# Substitutions in an antibody Fv against a HicA family toxin

The target was an addiction module toxin of the HicA family, from Cyanobacteriota.

Target sequence: MPKKVRELKSILKQAGFTHKPAKGSHSKWKHPKLSTSIIIAGKDGDDAKSYLEKEVNEALEELNKIEQEEREEQEKKQE

Starting Fv, numbered sequentially along each chain: VH: QVQLVQSGAEVKKPGASVKVSCKASGYTFTSFLIHWVRQAPGQGLEWMGYIQPFDGDTKYHQNFKDRVTMTRDTSISTAYMELSRLRSDDTAVYYCARFFPGVRGLGSGAYWGQGTTVTVSS VL: DIVMSQSPSSLSASVGDRVTITCKSSQNLDFKGISGFLFAWYQQKPGKSPKLLIYWASKRASGVPDRFSGSGSGTDFTLTISSLQPEDFATYYCQQALDTITFGQGTKLEIK

All structures and binding outcomes described here were computed, not measured.

## The VL loops

Where VL F31->Y and VL T100->P were made together, predicted affinity fell sharply. VL F31 had nestled among target K3, L8, E53, V56 and N57, whereas VL T100 had no stable contact. The mutant could not be placed reliably on the target. A hydroxyl may have suited this partly nonpolar pocket poorly, or proline may have distorted CDR-L3.

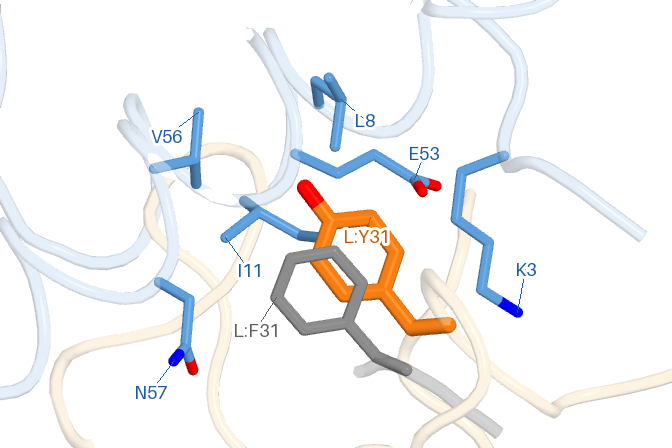
VL F31->Y overlaid on the template's pose near target K3, L8, E53, V56 and N57, with the old side chain gray, the new one orange and target residues blue. These views use one predicted model apiece and draw its polar contacts as dashes; the text follows the consensus of the predictions, so the two can differ.

Carrying VL K32->S, the binder was predicted to bind about as before. The lysine had lain against target E53 and N57; serine gave up E53 but hydrogen-bonded to N57, plausibly an even exchange. The starting design remained the template, the best design so far and the basis of the next mutant.

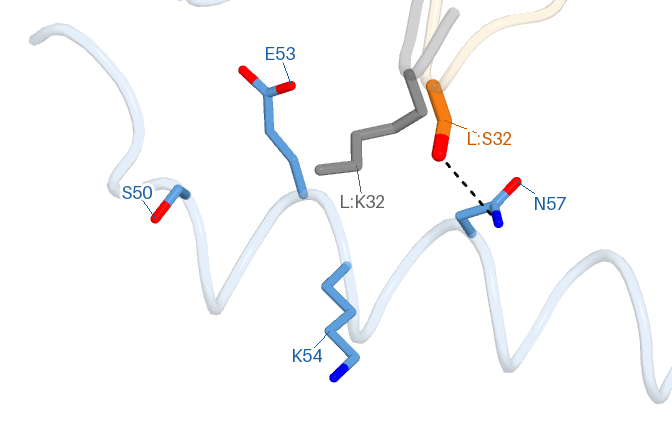
VL K32->S beside target S50, E53, K54 and N57.

The mutant with VL L29->I and VL A97->D showed a loss in predicted affinity. VL position 29 still only grazed target K3, and VL position 97 kept its backbone hydrogen bond to target Q14. The contacts did not explain the loss, and neither substitution was kept.

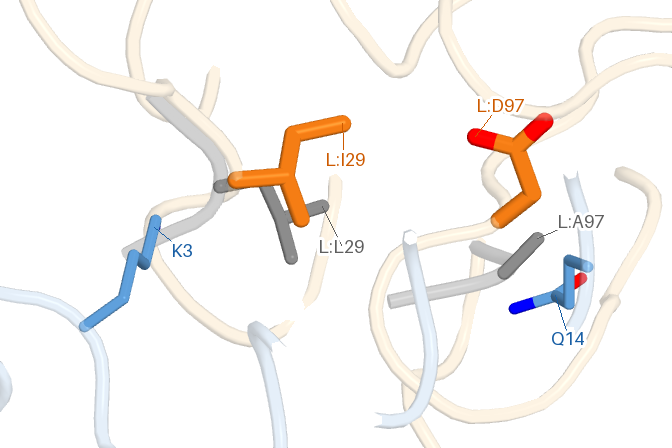
VL L29->I and VL A97->D with target K3 and Q14.

## The VH loops around target K13 and Q14

Where VH S31->I, L33->D and Y50->R were combined, modelled affinity dropped steeply. VH L33 had rested against target K13 and Q14, and VH Y50 against K13, while VH S31 only skirted the target. No dependable pose emerged. Charged groups may have been poor replacements for side chains that covered the aliphatic stem of target K13, although no single substitution could be blamed.

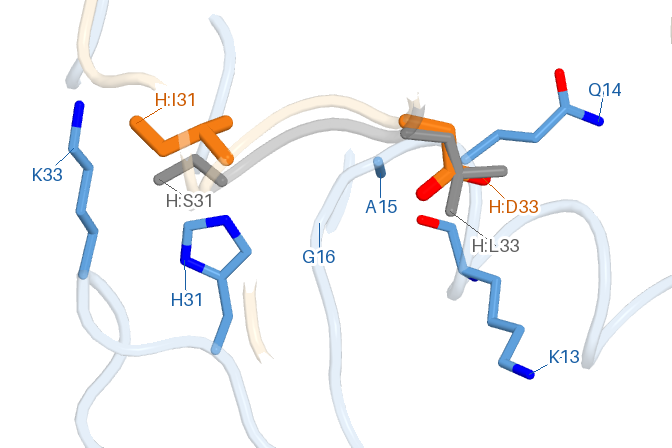
VH S31->I and L33->D overlaid on the template's pose near target K13, Q14, A15 and G16.

With VH Y50->K alone, the binder was expected to bind far less readily. The ring's contact with target K13 disappeared, and the new lysine merely brushed target Q14. VL D99 also lost its backbone hydrogen bond to target S10. A flexible, positive side chain was probably ill suited to stand in for a flat ring beside another lysine.

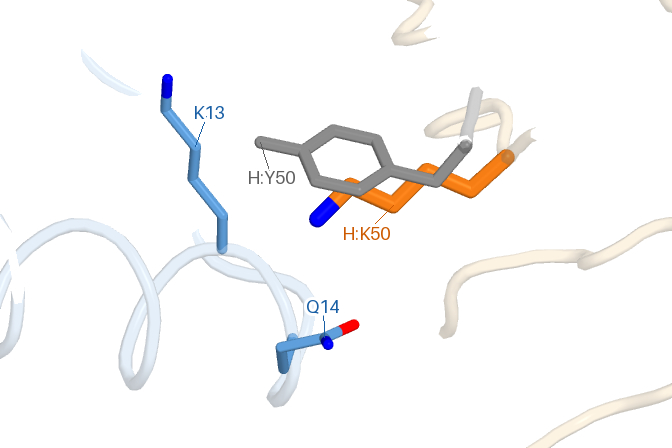
VH Y50->K beside target K13 and Q14.

The mutant with VH T28->S and P101->D gained predicted affinity and became the template. VH position 28 made no lasting contact in either form. The proline had leaned on target Q14, whereas the aspartate lay near target E67, a normally unfavorable pairing of like charges. The contacts therefore left the gain unexplained, although removing proline may have let CDR-H3 settle differently.

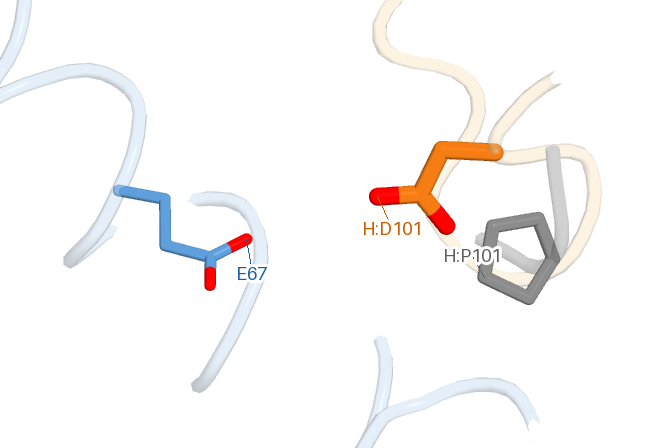
VH P101->D near target E67, with the earlier binder overlaid on the new pose.

## CDR-H2, CDR-L3 and the periphery

Where VH D57->T and VL L98->E were made, computed affinity fell far below that of the template. VH D57 had formed a salt bridge with target K13, and VL L98 had lain against target K3 and E7, with a backbone hydrogen bond to S10. The mutant's binding position was uncertain. Loss of the salt bridge and repulsion between the new glutamate and target E7 were both plausible causes.

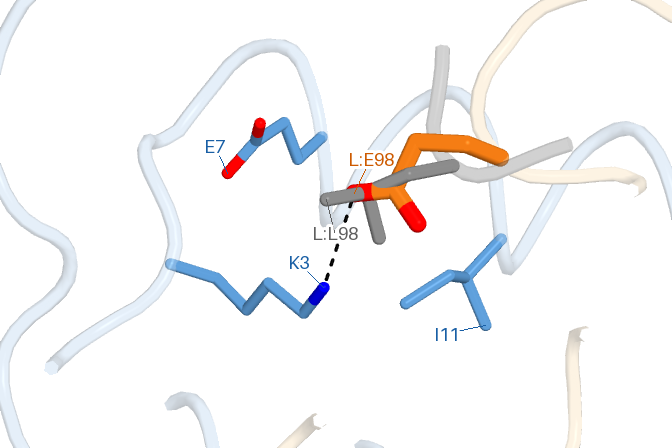
VL L98->E with target K3, E7 and I11.

Bearing VL K59->N, the binder was predicted to bind more readily, and this mutant became the template. Neither side chain at this CDR-L2 position engaged the target consistently. Elsewhere, VH Q52 gained packing and a hydrogen bond with target K13, and VH L106 reached target R71. The benefit was presumably indirect.

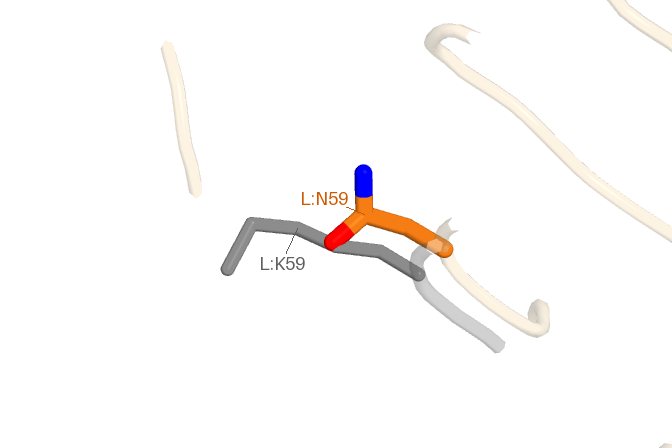
VL K59->N, with no target residue near enough to be drawn.

The mutant with VH S28->T and Q52->N showed a large loss in predicted affinity. VH Q52 had hydrogen-bonded to target K13 and the backbone of F17, but asparagine, a methylene shorter, only skimmed target G16, F17 and T18. VH position 28 stayed out of contact. Packing was also lost between VH L33 and target K13, VH D101 and target Q14, and VH L106 and target R71.

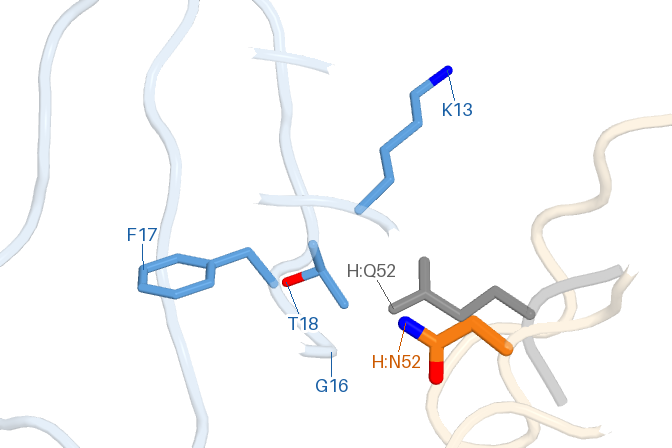
VH Q52->N with target K13, G16, F17 and T18.

Where VH Q52->N was made alone, modelled affinity again fell sharply, so this substitution sufficed for a large loss. The glutamine's hydrogen bonds gave way to glancing contact with target F17 and T18, and VL Q27 lost its hydrogen bond to target E7. In this template, the longer reach of glutamine appeared to matter.

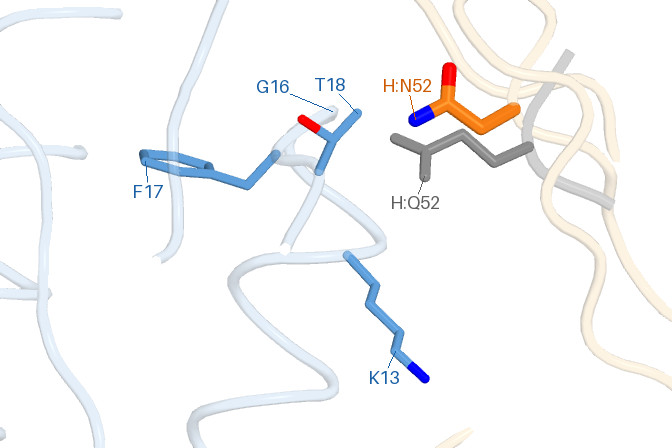
VH Q52->N alone, beside target K13, G16, F17 and T18.

## The face of the target helices

With VL F31->D, the binder was expected to bind far less readily. The phenylalanine had sat among target K3, L8, E53 and N57, and the mutant yielded no trustworthy pose. Aspartate removed the ring and would have brought a negative charge near target E53. The result suggested a need for nonpolar bulk here, and the earlier mutant containing tyrosine was compatible with a dislike of added polarity.

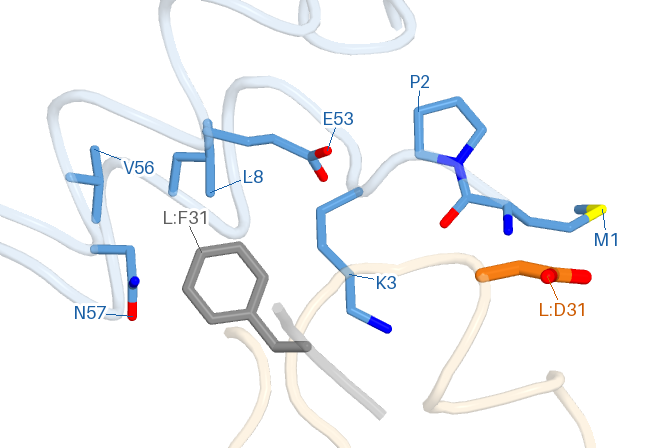
VL F31->D overlaid on the template's pose near target K3, L8, E53, V56 and N57.

The mutant combining VH V103->Y, VH L106->E and VL K32->S lost predicted affinity. The valine had touched target A15, L63 and N64, whereas tyrosine met A15 and L60. Glutamate replaced the leucine's packing against target R71 with a salt bridge, and serine again gave up target E53. Because VL K32->S had been neutral in an earlier template, the VH substitutions were the likelier cause, despite the new salt bridge.

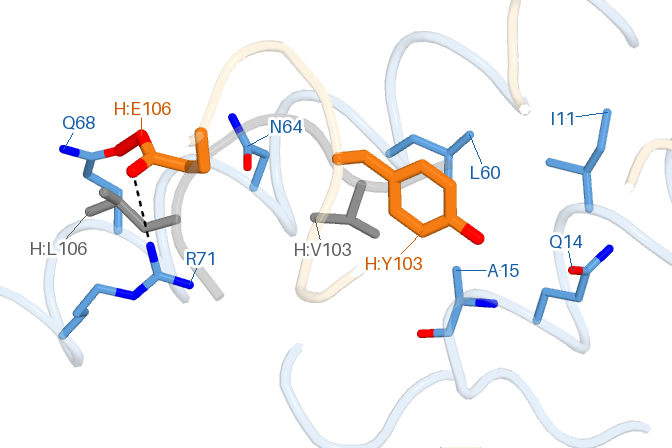
VH V103->Y and L106->E near target A15, L60, N64 and R71.

## CDR-H2 and its neighboring loops

Where VH L33->S and Q52->T were made, computed affinity dropped steeply. Serine traded the leucine's packing against target K13 and Q14 for a hydrogen bond to the K13 backbone. Threonine lost the glutamine's hydrogen bonds and hardly reached target K13, F17 and T18. VH F100 gained contact with target Q14 and A15, but this apparently did not make up for the smaller side chains.

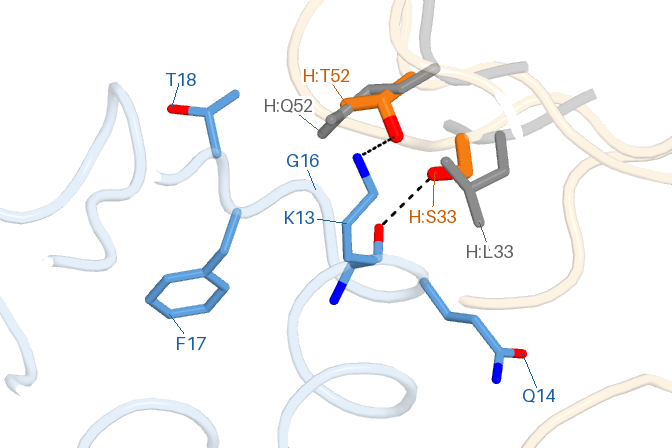
VH L33->S and Q52->T near target K13, Q14, F17 and T18.

Carrying VH Q52->N, VH F99->P and VL A97->S, the binder was predicted to bind more readily, and it became the template. Asparagine again lacked the glutamine's hydrogen bonds, VH position 99 had no stable contact before or after, and VL position 97 kept its backbone hydrogen bond to target Q14. Elsewhere, VH Y50 gained packing against target Q14 and VH K59 a hydrogen bond to target S10, while VH L33, D101 and L106 lost contacts. Since VH Q52->N alone had been harmful, one or both of its companions probably compensated, perhaps by reshaping the loops.

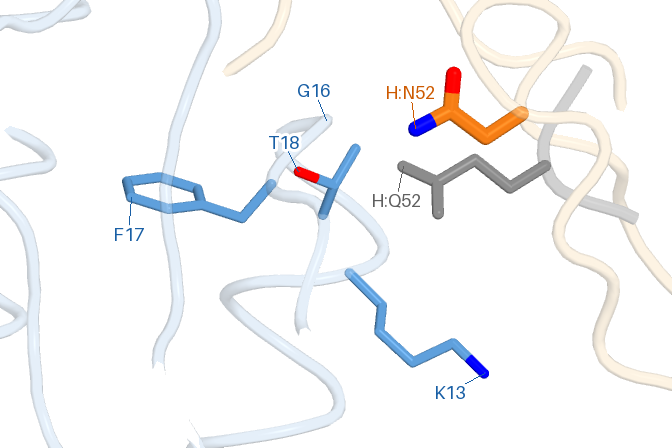
VH Q52->N near target K13, G16, F17 and T18.

The mutant with VH K59->L, VH G107->S and VL W56->Q showed a large loss in predicted affinity and was not kept. Leucine could not retain the lysine's hydrogen bond to target S10. The faint contacts of VH G107 with target Q14 and of VL W56 with target N64 also vanished. The missing hydrogen bond was a plausible cause, but it was not tested alone.

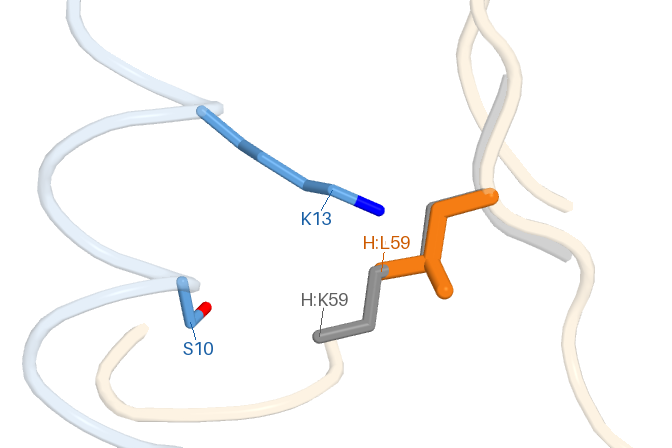
VH K59->L beside target S10 and K13.

## The interface as a whole

The best design carried VH T28->S, Q52->N, F99->P and P101->D, with VL K59->N and A97->S. Its predicted binding ranked far above the start, and its interface was modelled with confidence.

Final sequence: VH: QVQLVQSGAEVKKPGASVKVSCKASGYSFTSFLIHWVRQAPGQGLEWMGYINPFDGDTKYHQNFKDRVTMTRDTSISTAYMELSRLRSDDTAVYYCARPFDGVRGLGSGAYWGQGTTVTVSS VL: DIVMSQSPSSLSASVGDRVTITCKSSQNLDFKGISGFLFAWYQQKPGKSPKLLIYWASNRASGVPDRFSGSGSGTDFTLTISSLQPEDFATYYCQQSLDTITFGQGTKLEIK

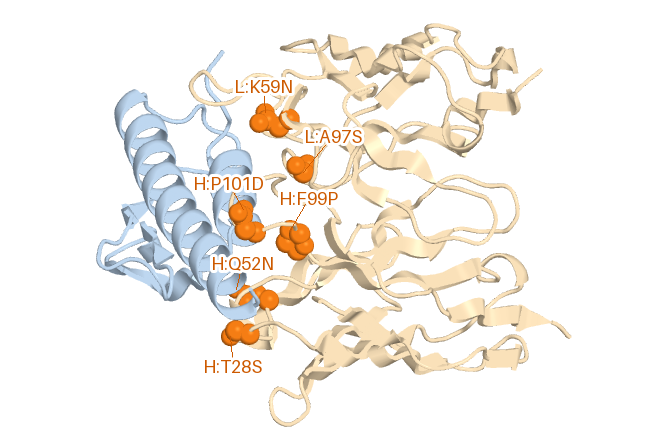
The final complex, with the target pale blue, the binder pale orange and side chains that differ from the start as orange spheres.

The predictions favored nonpolar side chains against the target helices, most clearly phenylalanine at VL 31, beside target L8, V56 and L60. Around target K13 and Q14, they favored the ring of VH Y50. Leucines at VH 33 and VL 98, valine at VH 103, leucine at VH 106, an acid at VH 57 for target K13 and a hydrogen-bond donor at VH 59 for target S10 also appeared preferable, although each was changed only in combination. VH position 52 favored glutamine, with asparagine accommodated only alongside VH P99 and VL S97.

The predictions argued against placing charge at VL 31 or VH 50 and, less directly, against trading packed leucines for polar or acidic residues. Every improved mutant included a substitution with no stable target contact, so the favored designs kept the central packing residues while varying the loop positions around them.